# Nanobody substitutions at the surface of a PqqD family protein

The target is a bacterial PqqD family protein, or possibly one domain of it.

Target sequence: MSDNESGTPRAKWSRSQRFRLTPAGRDAGNSYRQDIVASRAEAGRKSFDEARGAWAARLALEPTDGLYLGELLEAPRTIQEIVAALDGCGPQRSDVRPAIERLVHVRMMELVEPPPAPPAPRWRW

Starting nanobody, numbered sequentially rather than by an antibody scheme: QVQLQESGGGLVQPGGSLRLSCAASGTFFGLYKLGWYRQAPGKERELVASITSDGRTNYAESVEGRFTISRDNVKNTLYLQMNSLKPEDTAMYYCRDYEGLSWGQGTQVTVSS

Modelled complex:
Amino acid sequence: MSDNESGTPRAKWSRSQRFRLTPAGRDAGNSYRQDIVASRAEAGRKSFDEARGAWAARLALEPTDGLYLGELLEAPRTIQEIVAALDGCGPQRSDVRPAIERLVHVRMMELVEPPPAPPAPRWRW
Amino acid sequence: QVQLQESGGGLVQPGGSLRLSCAASGTFFGLYKLGWYRQAPGKERELVASITSDGRTNYAESVEGRFTISRDNVKNTLYLQMNSLKPEDTAMYYCRDYEGLSWGQGTQVTVSS
């Protein structure tokens, strides 16, 4: 009970809070994956960067947003899990929370609701 | 198309060793973060180990000290050396290209007496 209701007052989001893709976010993530696969099969890093930029411009997103959406295609993740997965992929650790906030704001991602609190024990005392 | 192909799985007794390989077609394997994941029956796919393009590694706690991830950028190949194997390591093992959002088809590792 208390852990579900405590909330983290300073940020709206606790470190354990998971995010998932909305239907729009899943469509965007899948389109990114399709565009990137094609570009990598044909040409080098320039083609990859161009495909990522074209995808982002088409959706009014940032090129690195494909990485954040892509990480959530497999499962909901916490911000810490996203940071760990994308370490060495370009985004800096400090970039991740603001990007997730923006993606939630534009309805590409959403918080996973916590599980319902367990019922209080039924006391007969 | 960029394709990832795992190999090296098999049946091994507890305490044994296996070396998994993941070959990639494509010109940029060395520019990307790569990883090994596994999925046991009835469980979600989980991270086993990852390696950045500049060689920094990360391991799941359950395999640290027993498994070693490495890459050969000339051969465009990712490796997982698996020592001191346990029955709990039984799973389908997949390689992953993080930036390309690509997975291999998997290779089965079965640790049983």

All structures and outcomes here are computational predictions, and none has been tested experimentally.

## Contacts across the three CDRs

On this prediction, L31R/R56Y/G100A would make binding much weaker than in the starting design, which remains the incumbent. The mutant cannot be placed reliably on the target. Binder Leu31 in CDR1 originally rests against target Arg45, where an arginine would bring like charges together, and Tyr56 in CDR2 cannot reproduce the salt bridge from Arg56 to target Asp87. Alanine also adds a methyl group in CDR3, where Gly100 grazes target Ile36 and Arg40. Any of these could contribute.

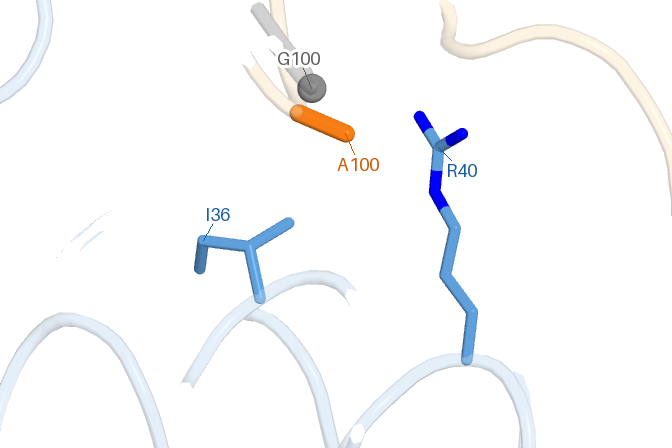
G100A beside target Ile36 and Arg40, with the old side chain in gray, the new one in orange and target residues in blue. Only one of the repeated predictions is pictured each time, with dashes for its possible hydrogen bonds; the discussion ignores those that don't recur across predictions.

Per the run, R56K/G100L/L101V appears to compromise predicted binding, and the incumbent stays. Lys56 retains the charge facing target Asp87, but with less reach than arginine. Leu100 adds bulk, while Val101 shortens a side chain that lies against target Tyr32, Arg33 and Gly70. No dependable pose emerges, so the cause is unresolved.

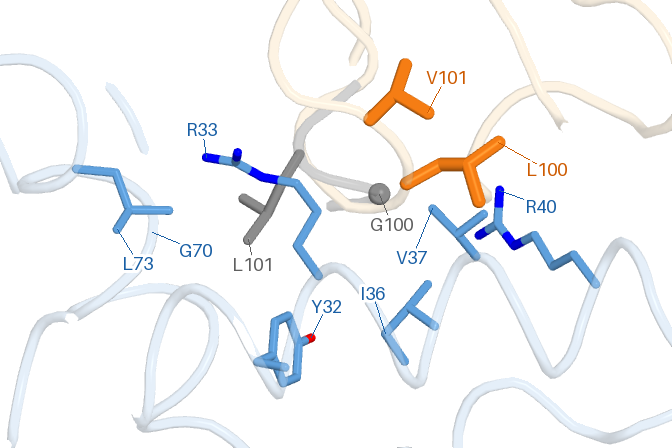
L101V and G100L with target Tyr32, Arg33, Ile36, Arg40 and Gly70.

In silico, R96V/Y98G/L101I should sharply lower affinity for the target, and it is discarded. Within CDR3, valine removes the charge that pairs Arg96 with target Glu71, glycine deletes the Tyr98 ring lying on target Ala85, and isoleucine reshapes position 101. The resulting complex is too uncertain to reveal new contacts.

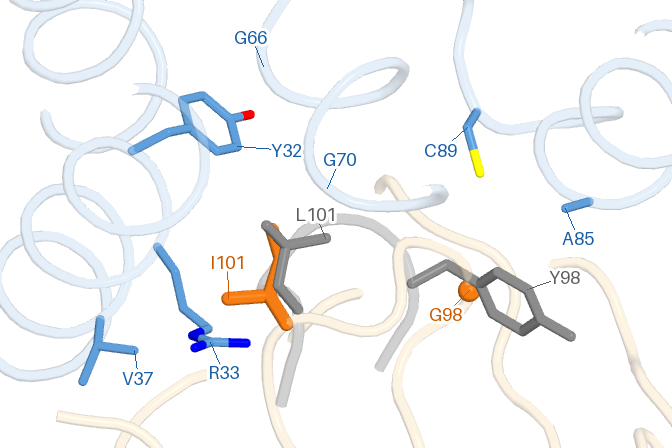
L101I and Y98G, overlaid on the earlier design's pose, near target Tyr32, Arg33, Gly70 and Ala85.

For this binder, T27D/L31F/G100K is predicted to help binding greatly, and the mutant becomes the incumbent. Asp27 brushes target Ala41, Glu42 and Gly44, whereas Thr27 has no persistent partner. Phe31 extends the leucine's contact with target Arg45 to Gly44 and makes a backbone hydrogen bond to Arg45. Lys100 lies along target Ile36 and Phe48, probably using its hydrocarbon stem to cover surface that glycine leaves open.

Binder Glu99 also gains a backbone hydrogen bond to target Tyr32 and a salt bridge to target Arg52, while binder Tyr32 and Asp97 let go of target Arg40. The gain cannot be assigned to any one substitution.

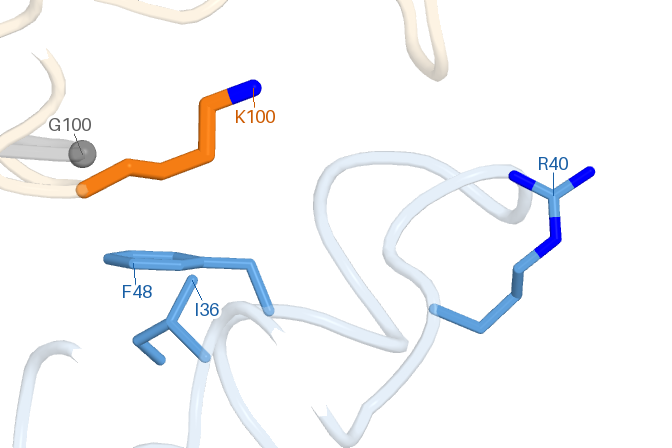
G100K with target Ile36, Arg40 and Phe48.

## CDR3 and the adjoining end of CDR1

On this prediction, R96W would make binding far weaker, so binder Arg96 is kept. Its salt bridge to target Glu71 is beyond a neutral tryptophan, and the model finds no convincing pose. Lost charge pairing is a likely cause, although the rigid ring may also fit poorly.

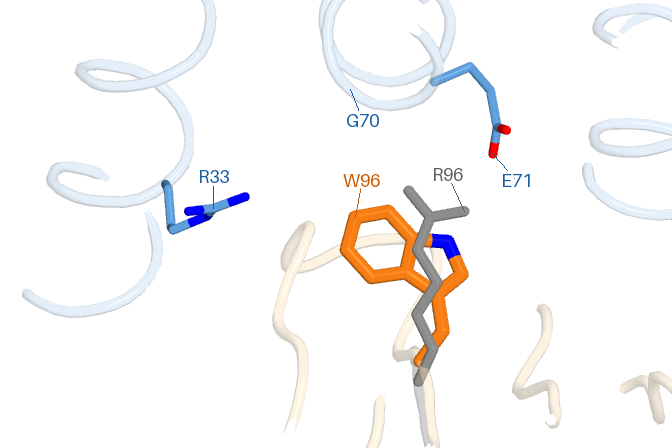
R96W near target Arg33, Gly70 and Glu71.

Per the run, Y32S/L101T appears to boost predicted binding, and both substitutions are carried forward. Binder Tyr32 leans on target Arg45 and Phe48, whereas Ser32 has no lasting contact. Thr101 preserves the leucine's contacts with target Tyr32 and Gly70 and its backbone hydrogen bond to target Arg33. Elsewhere, binder Glu99 loses its Arg45 salt bridge and its Leu67 contact, and Lys100 leaves Phe48. Smaller side chains might ease crowding, but the contacts do not explain the improvement.

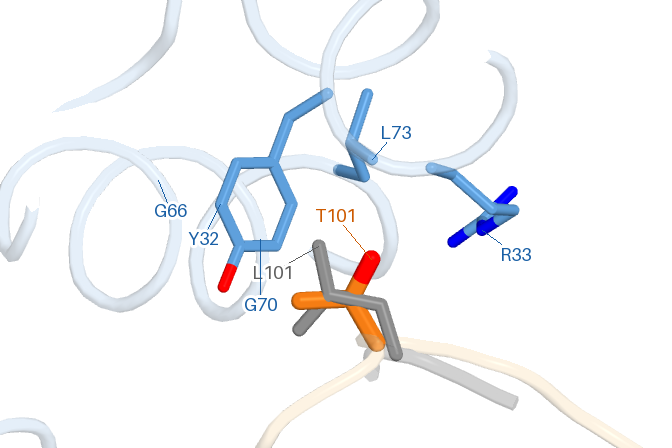
L101T among target Tyr32, Arg33, Gly66, Gly70 and Leu73.

In silico, E99M should raise affinity for the target, and this mutant is the new incumbent. Binder Glu99 forms a salt bridge with target Arg52 but also lies against the nonpolar Phe48 and Cys89. Met99 gives up the bridge, keeps those nonpolar contacts and the backbone hydrogen bond to target Tyr32, and adds target Leu67. The site seems to reward hydrophobic packing more than charge pairing, perhaps because a carboxylate is costly to strip of water.

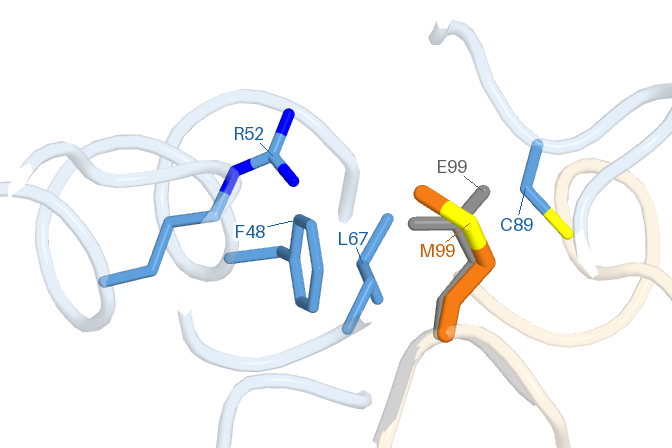
E99M with target Phe48, Arg52, Leu67 and Cys89.

For this binder, R96S is expected to hinder binding severely, and it is dropped. Serine is too short and lacks the charge to replace the salt bridge to target Glu71, and no reliable complex results. Since both a small and a large replacement fare badly on their own, loss of the arginine is a better explanation than crowding.

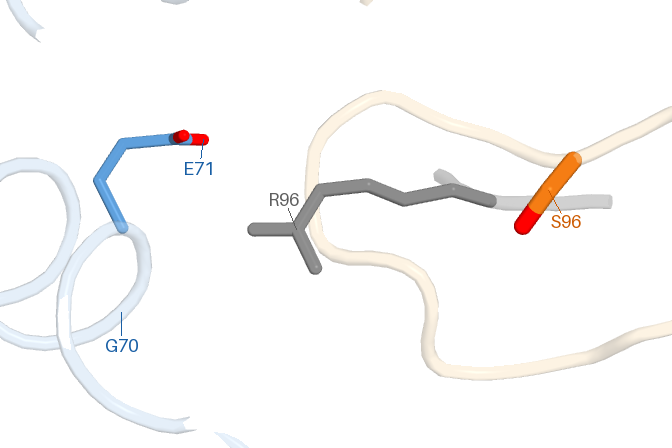
R96S near target Gly70 and Glu71.

On this prediction, Y98H would make binding much weaker, leaving the incumbent in place. Binder Tyr98 covers target Ala85 and Cys89, whereas the histidine mutant has no trustworthy pose. A smaller, more polar ring probably covers this nonpolar patch less well, consistent with the earlier mutant containing Gly98.

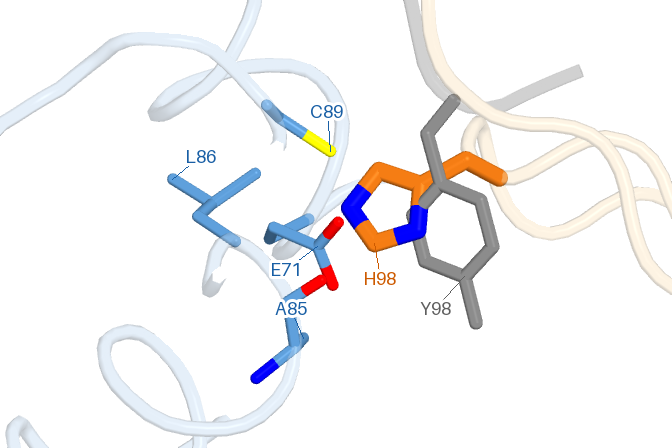
Y98H with target Glu71, Ala85, Leu86 and Cys89.

Per the run, M99D/K100G/T101L appears to compromise predicted binding heavily, and none of it is kept. Asp99 retains only target Cys89, losing Phe48, Leu67 and the backbone hydrogen bond to target Tyr32. Gly100 merely skims the Ile36 side chain that lysine covers, although Leu101 adds target Arg33 to the threonine's contacts.

Binder Phe28 shifts from target Arg45 to Arg40, Asp97 regains its Arg40 salt bridge, and Asp27 loses a main-chain hydrogen bond to target Glu42. Reduced nonpolar coverage at positions 99 and 100 plausibly outweighs the gains.

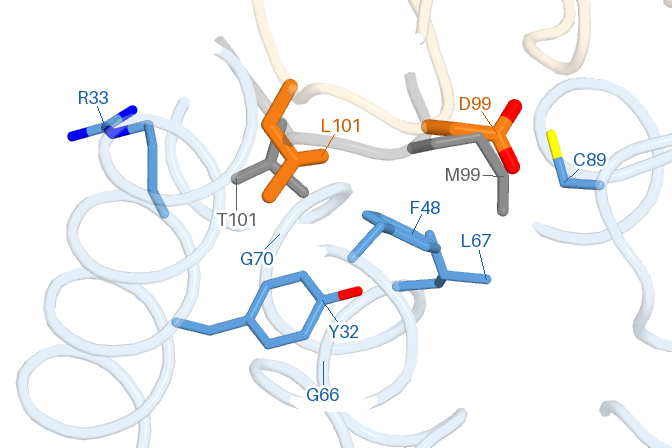
M99D and T101L with target Tyr32, Arg33, Phe48, Leu67, Gly70 and Cys89.

In silico, K33R should lower affinity for the target substantially, so lysine stays. Binder Lys33 in CDR1 donates hydrogen bonds to the backbone of target Ala84, Ala85 and Asp87, where a helix gives way to a loop, and rests against Cys89. Arginine keeps the charge, yet the mutant cannot be positioned with confidence. A compact ammonium group probably fits among these carbonyls in a way that a broad, flat guanidinium cannot.

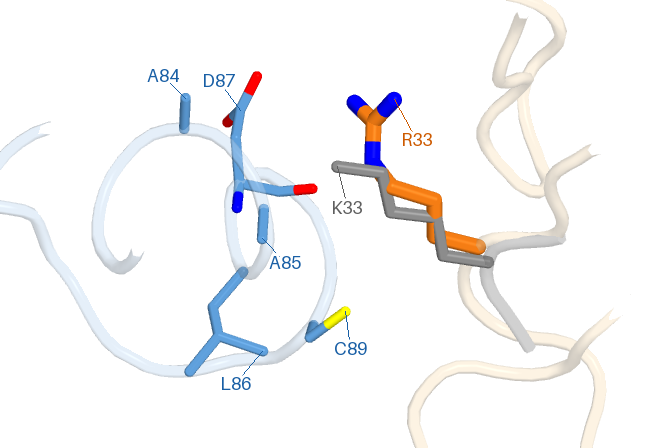
K33R, overlaid on the earlier design's pose, near target Ala84, Ala85, Asp87 and Cys89.

## CDR1 and its partners in CDR2 and CDR3

For this binder, G26N/T101D/S102Q is predicted to hinder binding markedly, and the incumbent stands. Asp101 forms a salt bridge with target Arg33 in place of the threonine's contacts with target Tyr32 and Gly70. Asn26 loses the glycine's glancing contact with target Glu42, and Gln102 grazes target Val37 where serine grazes Arg33. Binder Tyr98 also comes away from Ala85 and Cys89, and the Asp27 bond to Glu42 disappears. The new ion pair does not appear to compensate for the lost packing.

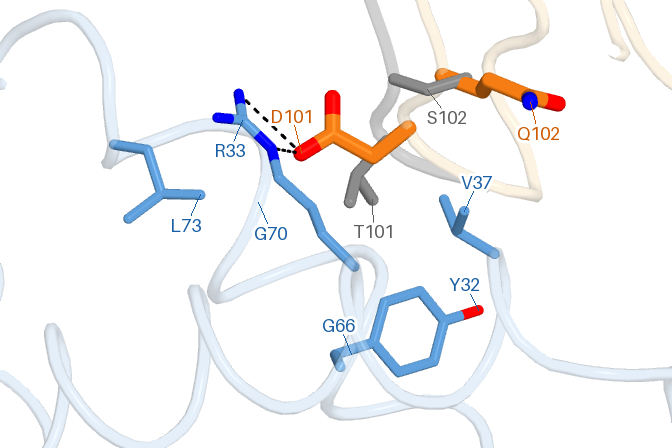
T101D and S102Q with target Tyr32, Arg33, Val37 and Gly70.

On this prediction, G26R/T52A would make binding weaker, and it is set aside. Binder Gly26 lightly contacts target Glu42, and Thr52 in CDR2 skirts target Asp87 and Gly88. Neither replacement holds a contact, even though arginine could in principle pair with the glutamate. Binder Thr101 gains target Leu67, while Asp27 again loses its bond to Glu42. Glycine may permit a favorable CDR1 conformation, but neither mutant at position 26 isolates that effect.

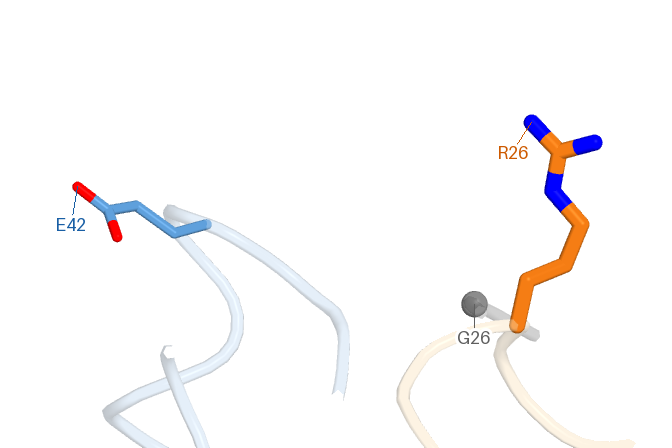
G26R beside target Glu42.

Per the run, M99E/T101L appears to compromise predicted binding, so the incumbent is retained. Glu99 keeps target Phe48 and the backbone hydrogen bond to target Tyr32, but loses Leu67 and Cys89 without recovering the Arg52 bridge. Leu101 again adds target Arg33. In CDR1, Phe31 gains target Phe48, Phe28 leaves Arg45 and Phe48, and Asp27 releases Glu42. The result agrees with a nonpolar preference at position 99, though both substitutions may contribute.

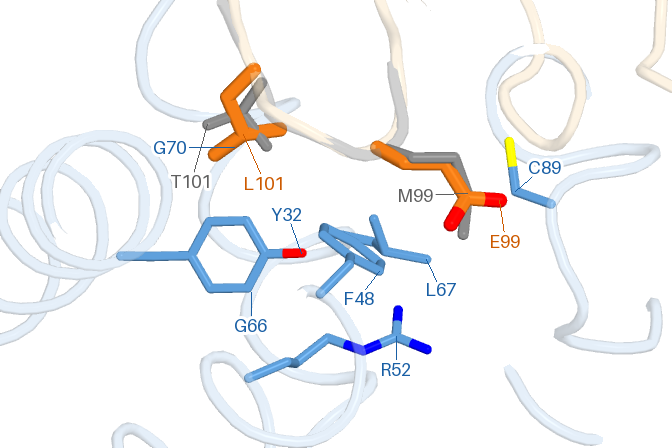
M99E and T101L with target Tyr32, Phe48, Arg52, Leu67, Gly70 and Cys89.

In silico, M99L should not appreciably alter affinity for the target, and methionine is retained. Leucine reproduces the contacts with target Phe48, Leu67 and Cys89 and the backbone hydrogen bond to target Tyr32, suggesting that nonpolar character matters more than exact shape. The contacts from binder Asp27 to Glu42 and from Phe28 to Arg45 vanish without evident cost, so their loss alone is unlikely to explain the poorer mutants.

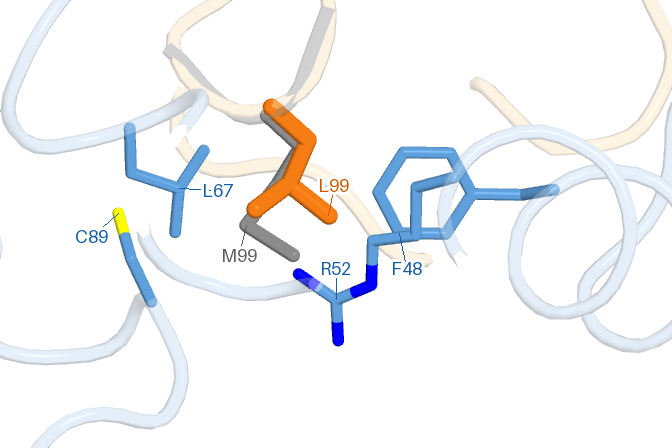
M99L with target Phe48, Arg52, Leu67 and Cys89.

For this binder, F31I/R56I is expected to hinder binding considerably, and it is not adopted. Ile31 maintains the phenylalanine's contact with target Arg45 and adds Phe48, but Ile56 forfeits the salt bridge to target Asp87 and finds no other partner. The binder shifts on the target, and its Asp27 and Phe28 release Glu42 and Arg45, respectively. The missing bridge is a plausible cause, although position 56 is never changed alone.

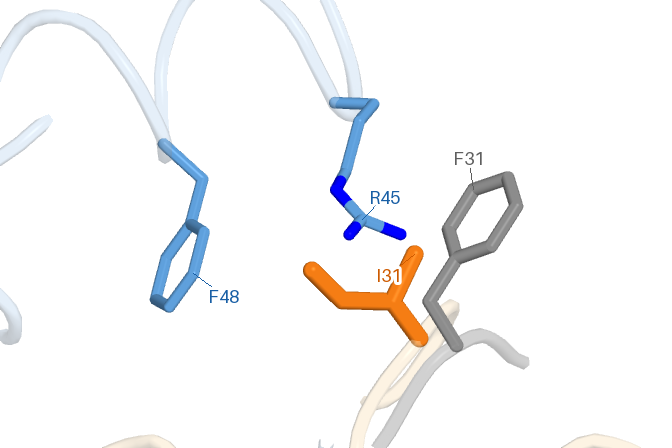
F31I with target Arg45 and Phe48.

On this prediction, D27S would leave binding about the same, and the incumbent keeps Asp27. Binder Ser27 preserves the main-chain hydrogen bond to target Glu42 and adds hydrogen bonds to the backbone of Glu42 and Ala43. These bring no clear benefit, perhaps because they only replace bonds to water, and the aspartate's charge seems dispensable.

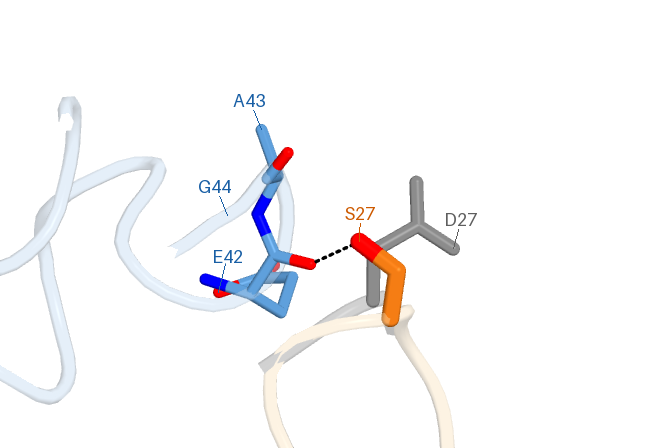
D27S with target Glu42, Ala43 and Gly44.

## The interface as a whole

The best design carries T27D/L31F/Y32S/E99M/G100K/L101T. It is predicted to bind far better than the starting nanobody, and its interface is modelled with confidence.

Final sequence: QVQLQESGGGLVQPGGSLRLSCAASGDFFGFSKLGWYRQAPGKERELVASITSDGRTNYAESVEGRFTISRDNVKNTLYLQMNSLKPEDTAMYYCRDYMKTSWGQGTQVTVSS

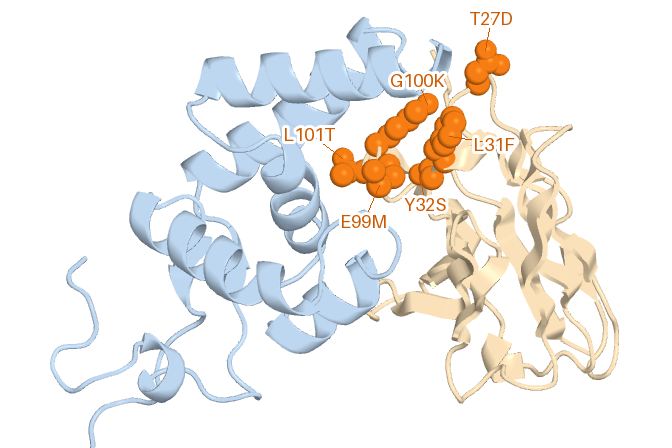
The final complex, with the target in pale blue, the binder in pale orange and side chains that differ from the start as orange spheres.

The predictions favor a binder that combines precisely placed positive groups with a nonpolar center. They favor arginine at binder position 96 to pair with target Glu71, and lysine at 33 to meet the backbone of target Ala84, Ala85 and Asp87. Arginine at 56, paired with Asp87, also looks preferable, on less direct evidence. The center calls for tyrosine at 98 over target Ala85 and Cys89, and methionine or leucine at 99 against target Phe48, Leu67 and Cys89.

Supported only in combination are lysine at binder position 100 along target Ile36, threonine at 101 against target Tyr32 and Gly70, phenylalanine at 31 on target Arg45, and a small serine at 32. Position 27 accepts aspartate or serine, with its backbone meeting target Glu42.

The predictions disfavor removing the charge at 96, acidic residues at 99, and even the conservative-looking K33R and Y98H. They also caution against trading nonpolar contact for a salt bridge, since designs that pair with target Arg33 or Arg52 at that expense are computed to bind less well.